The target was a proteophosphoglycan from Pseudomonadota.

Target sequence: MGDERNETTAADEKIGDLGARGEGSQDPALPFCGDLDMRIAADGTWFYKGTPIRRERLVKLFSTVLRREDDGQYWLVTPVERGRVVVEDAPFVAIELSVKGSGPEQVLAFRTNLDDWVEAGPQTPLRVDFDLESGEPRPYVLVREGLEARLLRNVYYHLVEAAEPRVIDRQERLGVWSKGRFFPLDRPETGP

Starting nanobody, numbered sequentially along the chain: QVQLQESGGGLVQAGGSLRLSCAASGNSISGYAVGWYRQAPGKEREFVAGIFRRLGEYADSVKGRFTISRDNAKNTVYLQMNSLKPEDTAVYYCAAYDLVTDAEYWGQGTQVTVSS

A model of the two together, with the target as the first chain:
């Protein structure tokens, strides 16, 4: 159940009232910025030209126009330009878990490092990858189209406390319910 | 290294409009994130609007009424304030932030007074 807040507008609609298109350019190139030299580190820190962006408001602003394209690359997209962003792991980090209810009616909500909450469910699934060499779990929750949050270790441990066994296809799987969907947390038997 | 000077403030009746300017000198601010902040008597300074390149952001209290824009050729950032209310009364400050060096520069402020 989503509150329909502003959909986004990442780009505030009023930005389109920019009479000055002279951002140093009368060039016809659109989109004309290919690489912003912007990077999101695995811990969720944003870097611009190698320097961490320490102003949370700016990071939140940039996150509202972040998109993942079909080729798996990430971009900041505005009506007049787009620029590529390097993402080391996931663009968000889940730093807190709230568990309400139990069983199939349980709701798991994750708070991101940008102070937004997302509920795990059929439209925003939880998934766990496993590192091929170490076997370490790498859990993620989908925040919105193509953009995931990596769960911090303490959040993952909290999540596991809500896990329960369930027999699926004659195999006991360990997983969690959220919003009517069971999400396995253990390794699948045939390959990750 | 960057000096900022706000202008355009004044007295206006509720429902009116004003356009603030933040003119920069000493260096180009085209690569900076530039914001407007305001401080009413007895209150803490609060964010009003900000712009980086072509991307703008607004405090909820001013969304739909205020528009931030920039003219890089004039090294100036503007705040168009429409549908002004008495609670918009404050000293408005411009700030420029260099993401590369983490340096921050502030103007001296311009008074906006909205009367009914």

All structures, and every gain, loss or lack of change described here, were computed rather than measured.

The first candidate, G56K in the binder's CDR2, was predicted to be neutral and was not kept. Glycine had only grazed target L61, and lysine added little beyond glancing contact with target A10 and A11.

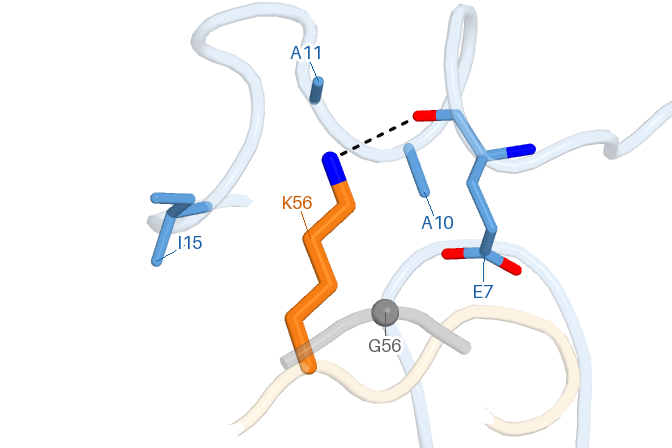
G56K near target A10 and A11, with the old side chain gray, the new one orange and target residues blue. Each close-up shows one of several predicted models, with close polar atoms joined by dashes; the text goes by what most predictions agree on, which may be fewer bonds.

Combining Y97T and V100Y in CDR3 was predicted to be deleterious. Y97 had rested against target R55 and L58, whereas threonine reached only R55. Y100 kept valine's contact with target K49 and backbone hydrogen bond to T51, but lost Y48. Either hydrophobic loss could have contributed.

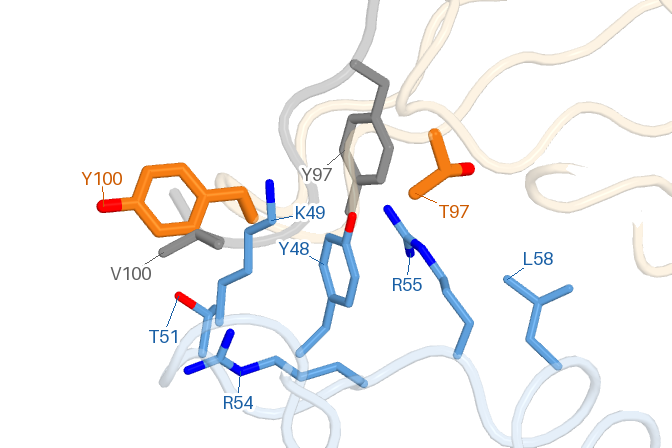
V100Y and Y97T with target Y48, K49, T51, R55 and L58.

The CDR2 pair R53L and E57R was also predicted to be deleterious. Leucine still touched target L36 but could not maintain the salt bridge to E81. The new arginine kept target L61 and lost contact with target R57, possibly through repulsion between like charges.

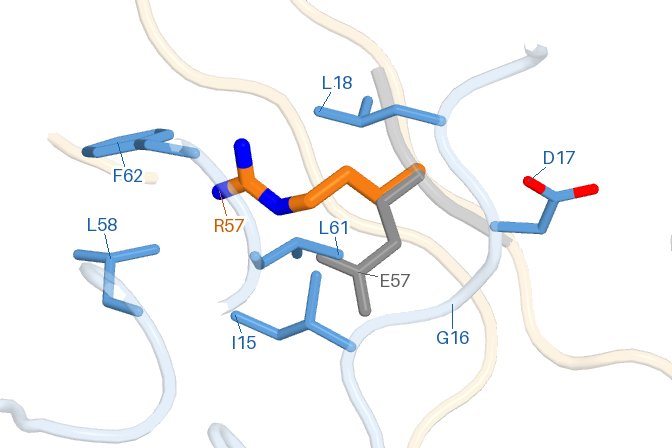
E57R near target L58, L61 and F62.

For R53L with Y97L, the prediction was again deleterious. The salt bridge to target E81 disappeared, and L97 touched target R55 without reaching L58. Binder L99 also lost target I53 as the pose shifted.

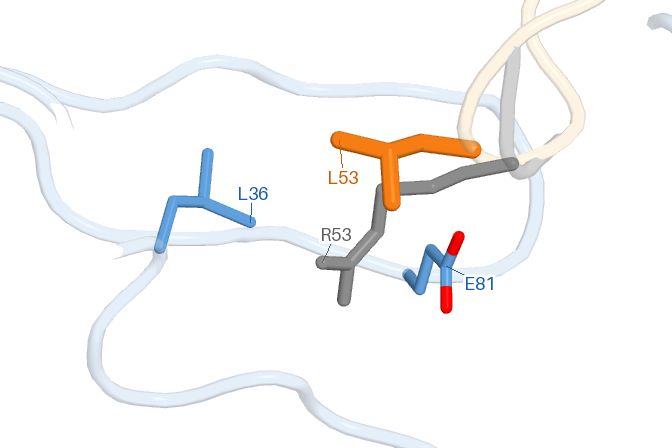
R53L with target L36 and E81.

R54S alone, in CDR2, was predicted to be beneficial and became the best design so far. Arginine had simply leaned against target V80. Serine formed hydrogen bonds with target T78 and E81, including a backbone bond to E81, suggesting that a small polar residue let the loop settle against this strand.

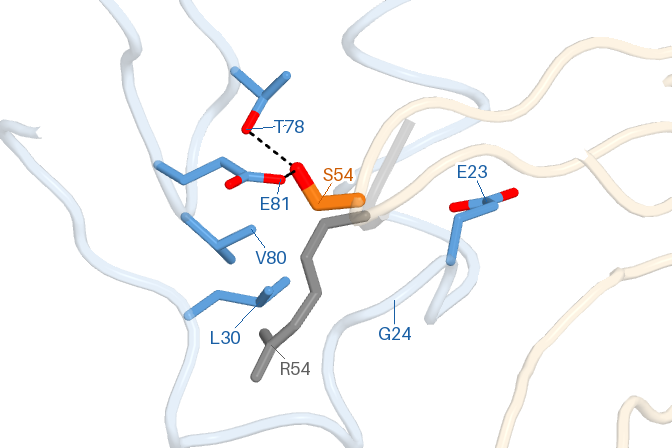
R54S with target T78, V80 and E81.

On that background, R53Y with Y97T was predicted to be deleterious, and the binder adopted a different pose. Y53 exchanged target L36 and the E81 salt bridge for contact with C33 and a hydrogen bond to Y48. T97 hydrogen-bonded to target R55 but lost L58. The new bonds apparently did not compensate.

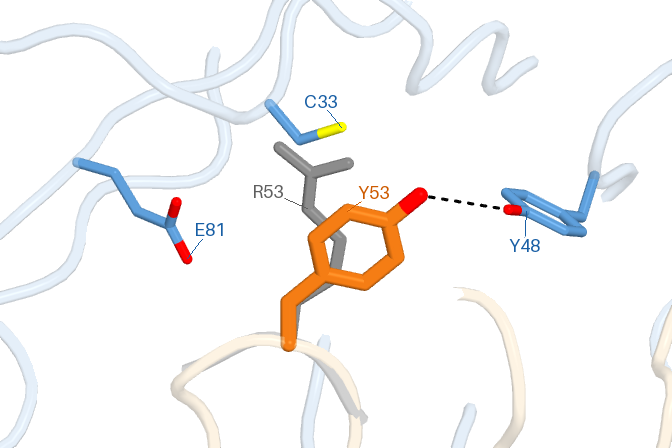
R53Y with target C33, Y48 and E81.

A deleterious effect was predicted for Y97Q with E104W, both in CDR3. Glutamine hydrogen-bonded to target R55 but gave up L58, while tryptophan turned the salt bridge with R55 into simple packing. Binder A33 also lost target L58, and binder L99 lost I53 and F62, suggesting a looser hydrophobic interface.

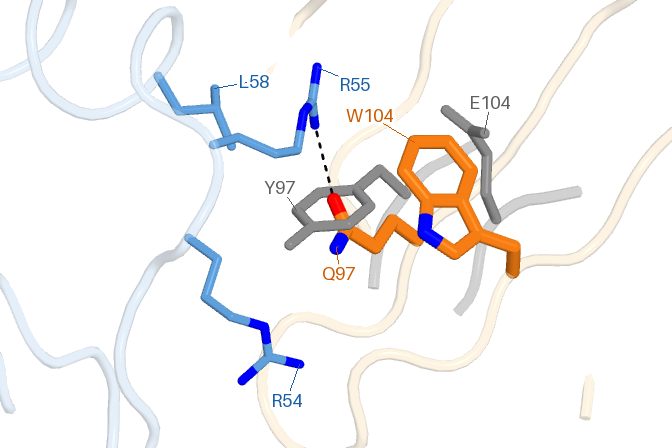
Y97Q and E104W with target R54, R55 and L58.

The reversion S54R, together with Y97F, was predicted to be deleterious. Arginine formed a salt bridge with target E81 in place of serine's hydrogen bonds to T78 and E81. F97, lacking only the tyrosine hydroxyl, retained target R55 but not L58.

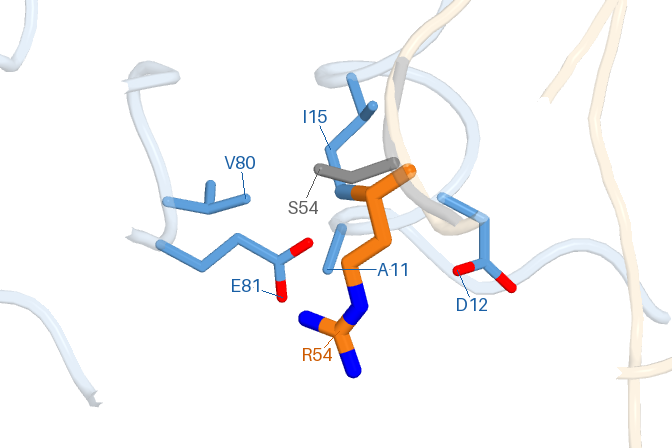
S54R with target V80 and E81.

Paired with G56P, S54R was predicted to be neutral, and the serine design was retained. Arginine lay against target V80 and E81 without serine's hydrogen bonds, and proline, like glycine, only brushed target L61. Proline may have offset the loss by stiffening the loop, but the contacts did not explain the result.

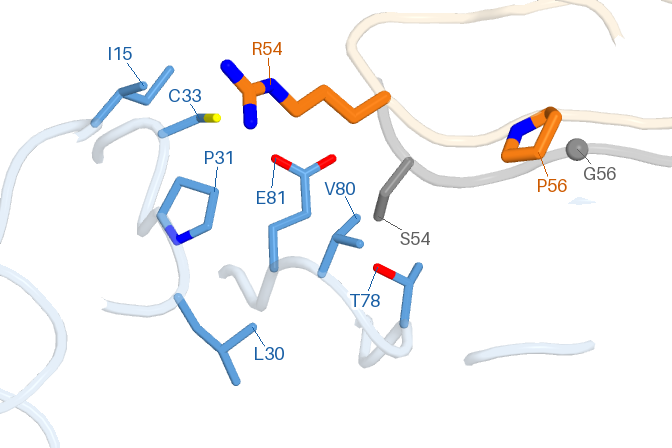
S54R and G56P with target T78, V80 and E81.

F52H with R53F, in CDR2, was predicted to be strongly deleterious. F52 had contacted target Y48 and F62, and the more polar histidine kept only F62. F53 moved onto these aromatic residues, abandoning target L36 and the E81 salt bridge. Both changes may have been costly.

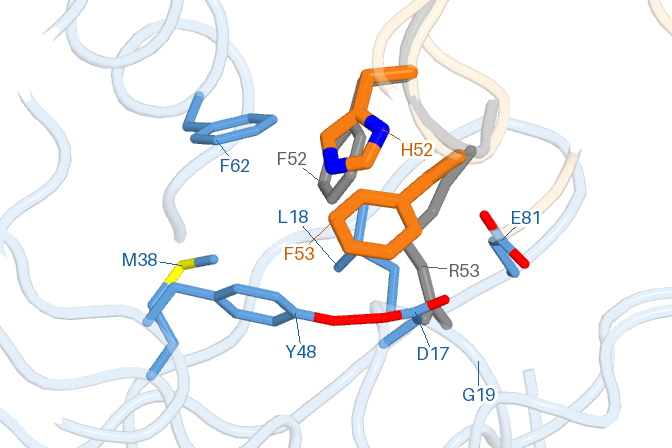
R53F and F52H with target Y48, F62 and E81.

The candidate carrying F52W and E57D was predicted to be beneficial and became the best design so far. Tryptophan preserved the contacts with target Y48 and F62. Aspartate stayed against target L61 and formed a salt bridge with target R57, which glutamate had merely touched. Binder Y58 gained a backbone hydrogen bond to that arginine, and binder D102 gained a salt bridge to target R55. The improved charge pairing plausibly helped, although both replacements entered together.

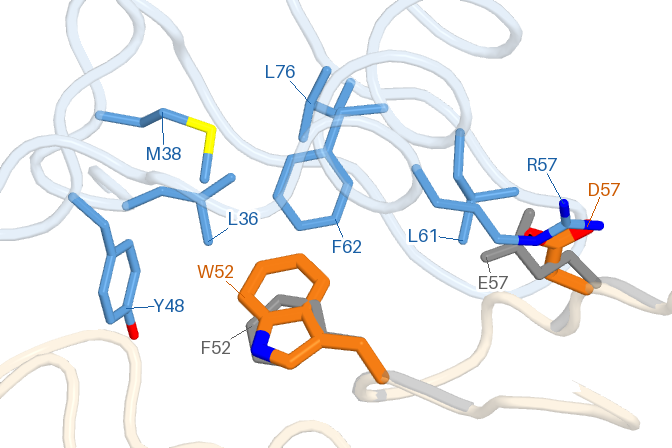
E57D and F52W with target Y48, R57, L61 and F62.

L99T in CDR3 was predicted to be strongly deleterious. Leucine had nestled among target Y48, I53, L58 and F62, while the shorter, polar threonine made only faint contact with Y48 and L58, probably leaving this hydrophobic pocket underfilled. Binder S54 also lost its hydrogen bond to target T78.

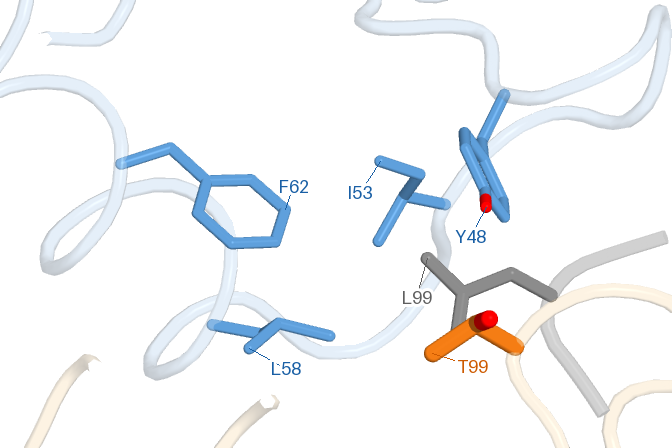
L99T with target Y48, I53, L58 and F62.

A beneficial effect was predicted for A33V in CDR1 with L99M, and this became the best design so far. Valine firmed up alanine's marginal contact with target L58, and flexible methionine reached the same pocket residues as leucine. Better hydrophobic filling may have outweighed the loss of binder V100's backbone bond to target T51 and binder D102's salt bridge to target R55. Neither replacement was tested alone.

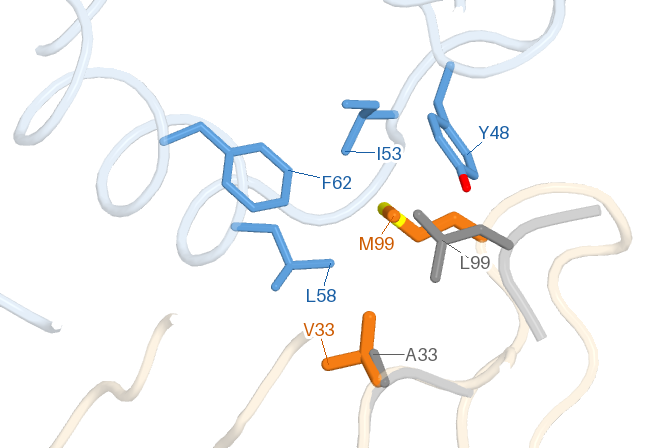
L99M and A33V with target Y48, I53, L58 and F62.

M99R was predicted to be strongly deleterious. No reliable binding arrangement emerged, so the arginine's contacts could not be assigned. Burying a charge among target Y48, I53, L58 and F62, where methionine had sat, would be expected to be costly.

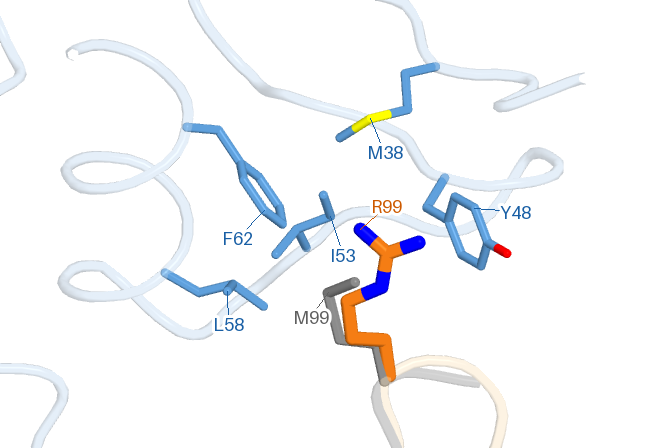
M99R with target Y48, I53, L58 and F62.

Together, Y97F and E104D were predicted to be deleterious. Aspartate preserved the salt bridge to target R55, but phenylalanine again lost L58, and binder D102 lost contact with target R54. Binder V100 regained its backbone bond to target T51, apparently without making up the difference.

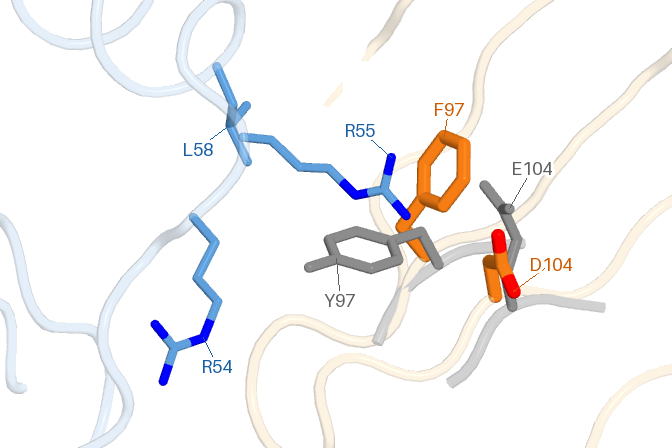
Y97F and E104D with target R54, R55 and L58.

Reverting with W52F was predicted to be neutral, so tryptophan stayed. Phenylalanine kept target Y48 and F62 and lost only L36, which tryptophan reached in this background. This suggested that the earlier gain owed more to E57D than to F52W.

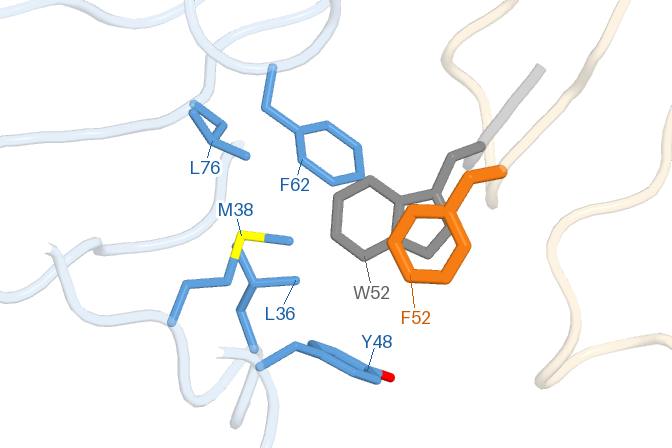
W52F with target L36, Y48 and F62.

Y97W was predicted to be deleterious on its own. Tryptophan contacted target R55 and L58 just as tyrosine had, so reaching L58 was not sufficient. Binder D102 lost contact with target R54, perhaps because the larger ring displaced the loop, but the contacts gave no clear explanation.

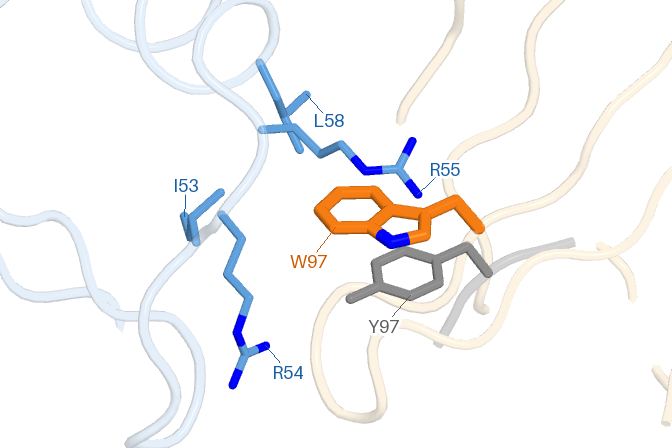
Y97W with target R54, R55 and L58.

For V100I, the predicted effect was neutral, and valine was retained. Both side chains lay against target Y48 and K49, and the extra carbon found no new partner.

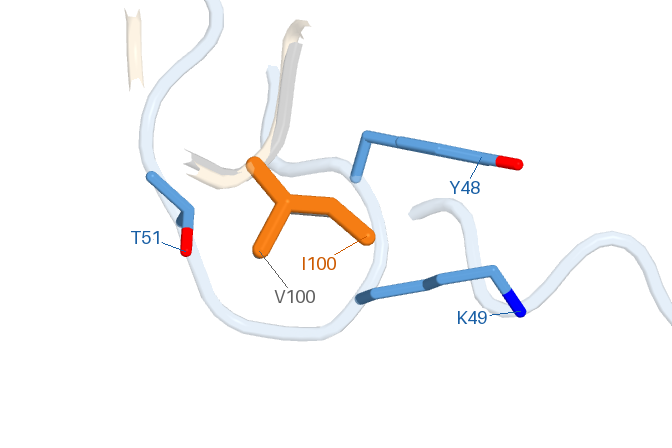
V100I with target Y48, K49 and T51.

The best design overall carried A33V, F52W, R54S, E57D and L99M. It was predicted to be a large improvement on the starting nanobody, and its interface was modelled with confidence.

Final sequence: QVQLQESGGGLVQAGGSLRLSCAASGNSISGYVVGWYRQAPGKEREFVAGIWRSLGDYADSVKGRFTISRDNAKNTVYLQMNSLKPEDTAVYYCAAYDMVTDAEYWGQGTQVTVSS

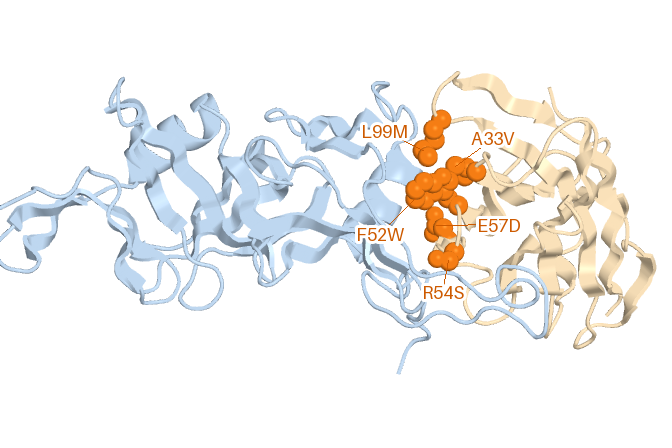
The final complex, with the target pale blue, the binder pale orange and side chains that differ from the start as orange spheres.

The predictions favored a binder that covered the target's hydrophobic patch of Y48, I53, L58, L61 and F62. This called for methionine or leucine at binder position 99, tryptophan or phenylalanine at 52, and valine or isoleucine at 100. Binder V33 added contact with target L58, and the unchanged binder L55 covered target L61, F62 and V65.

Around the patch, they favored complementary charges and hydrogen bonds: binder D57 against target R57, binder E104 against target R55, and binder R53 and S54 against target E81, with the serine also bonding to T78. Tyrosine was preferred at binder position 97, across target R55 and L58, while position 56 appeared tolerant.

The clearest thing to avoid was a short polar or charged side chain at binder position 99, as both threonine and the long, charged arginine fared very poorly there. Every candidate that replaced binder Y97 or R53 was also predicted to be deleterious, although only Y97W was tested in isolation.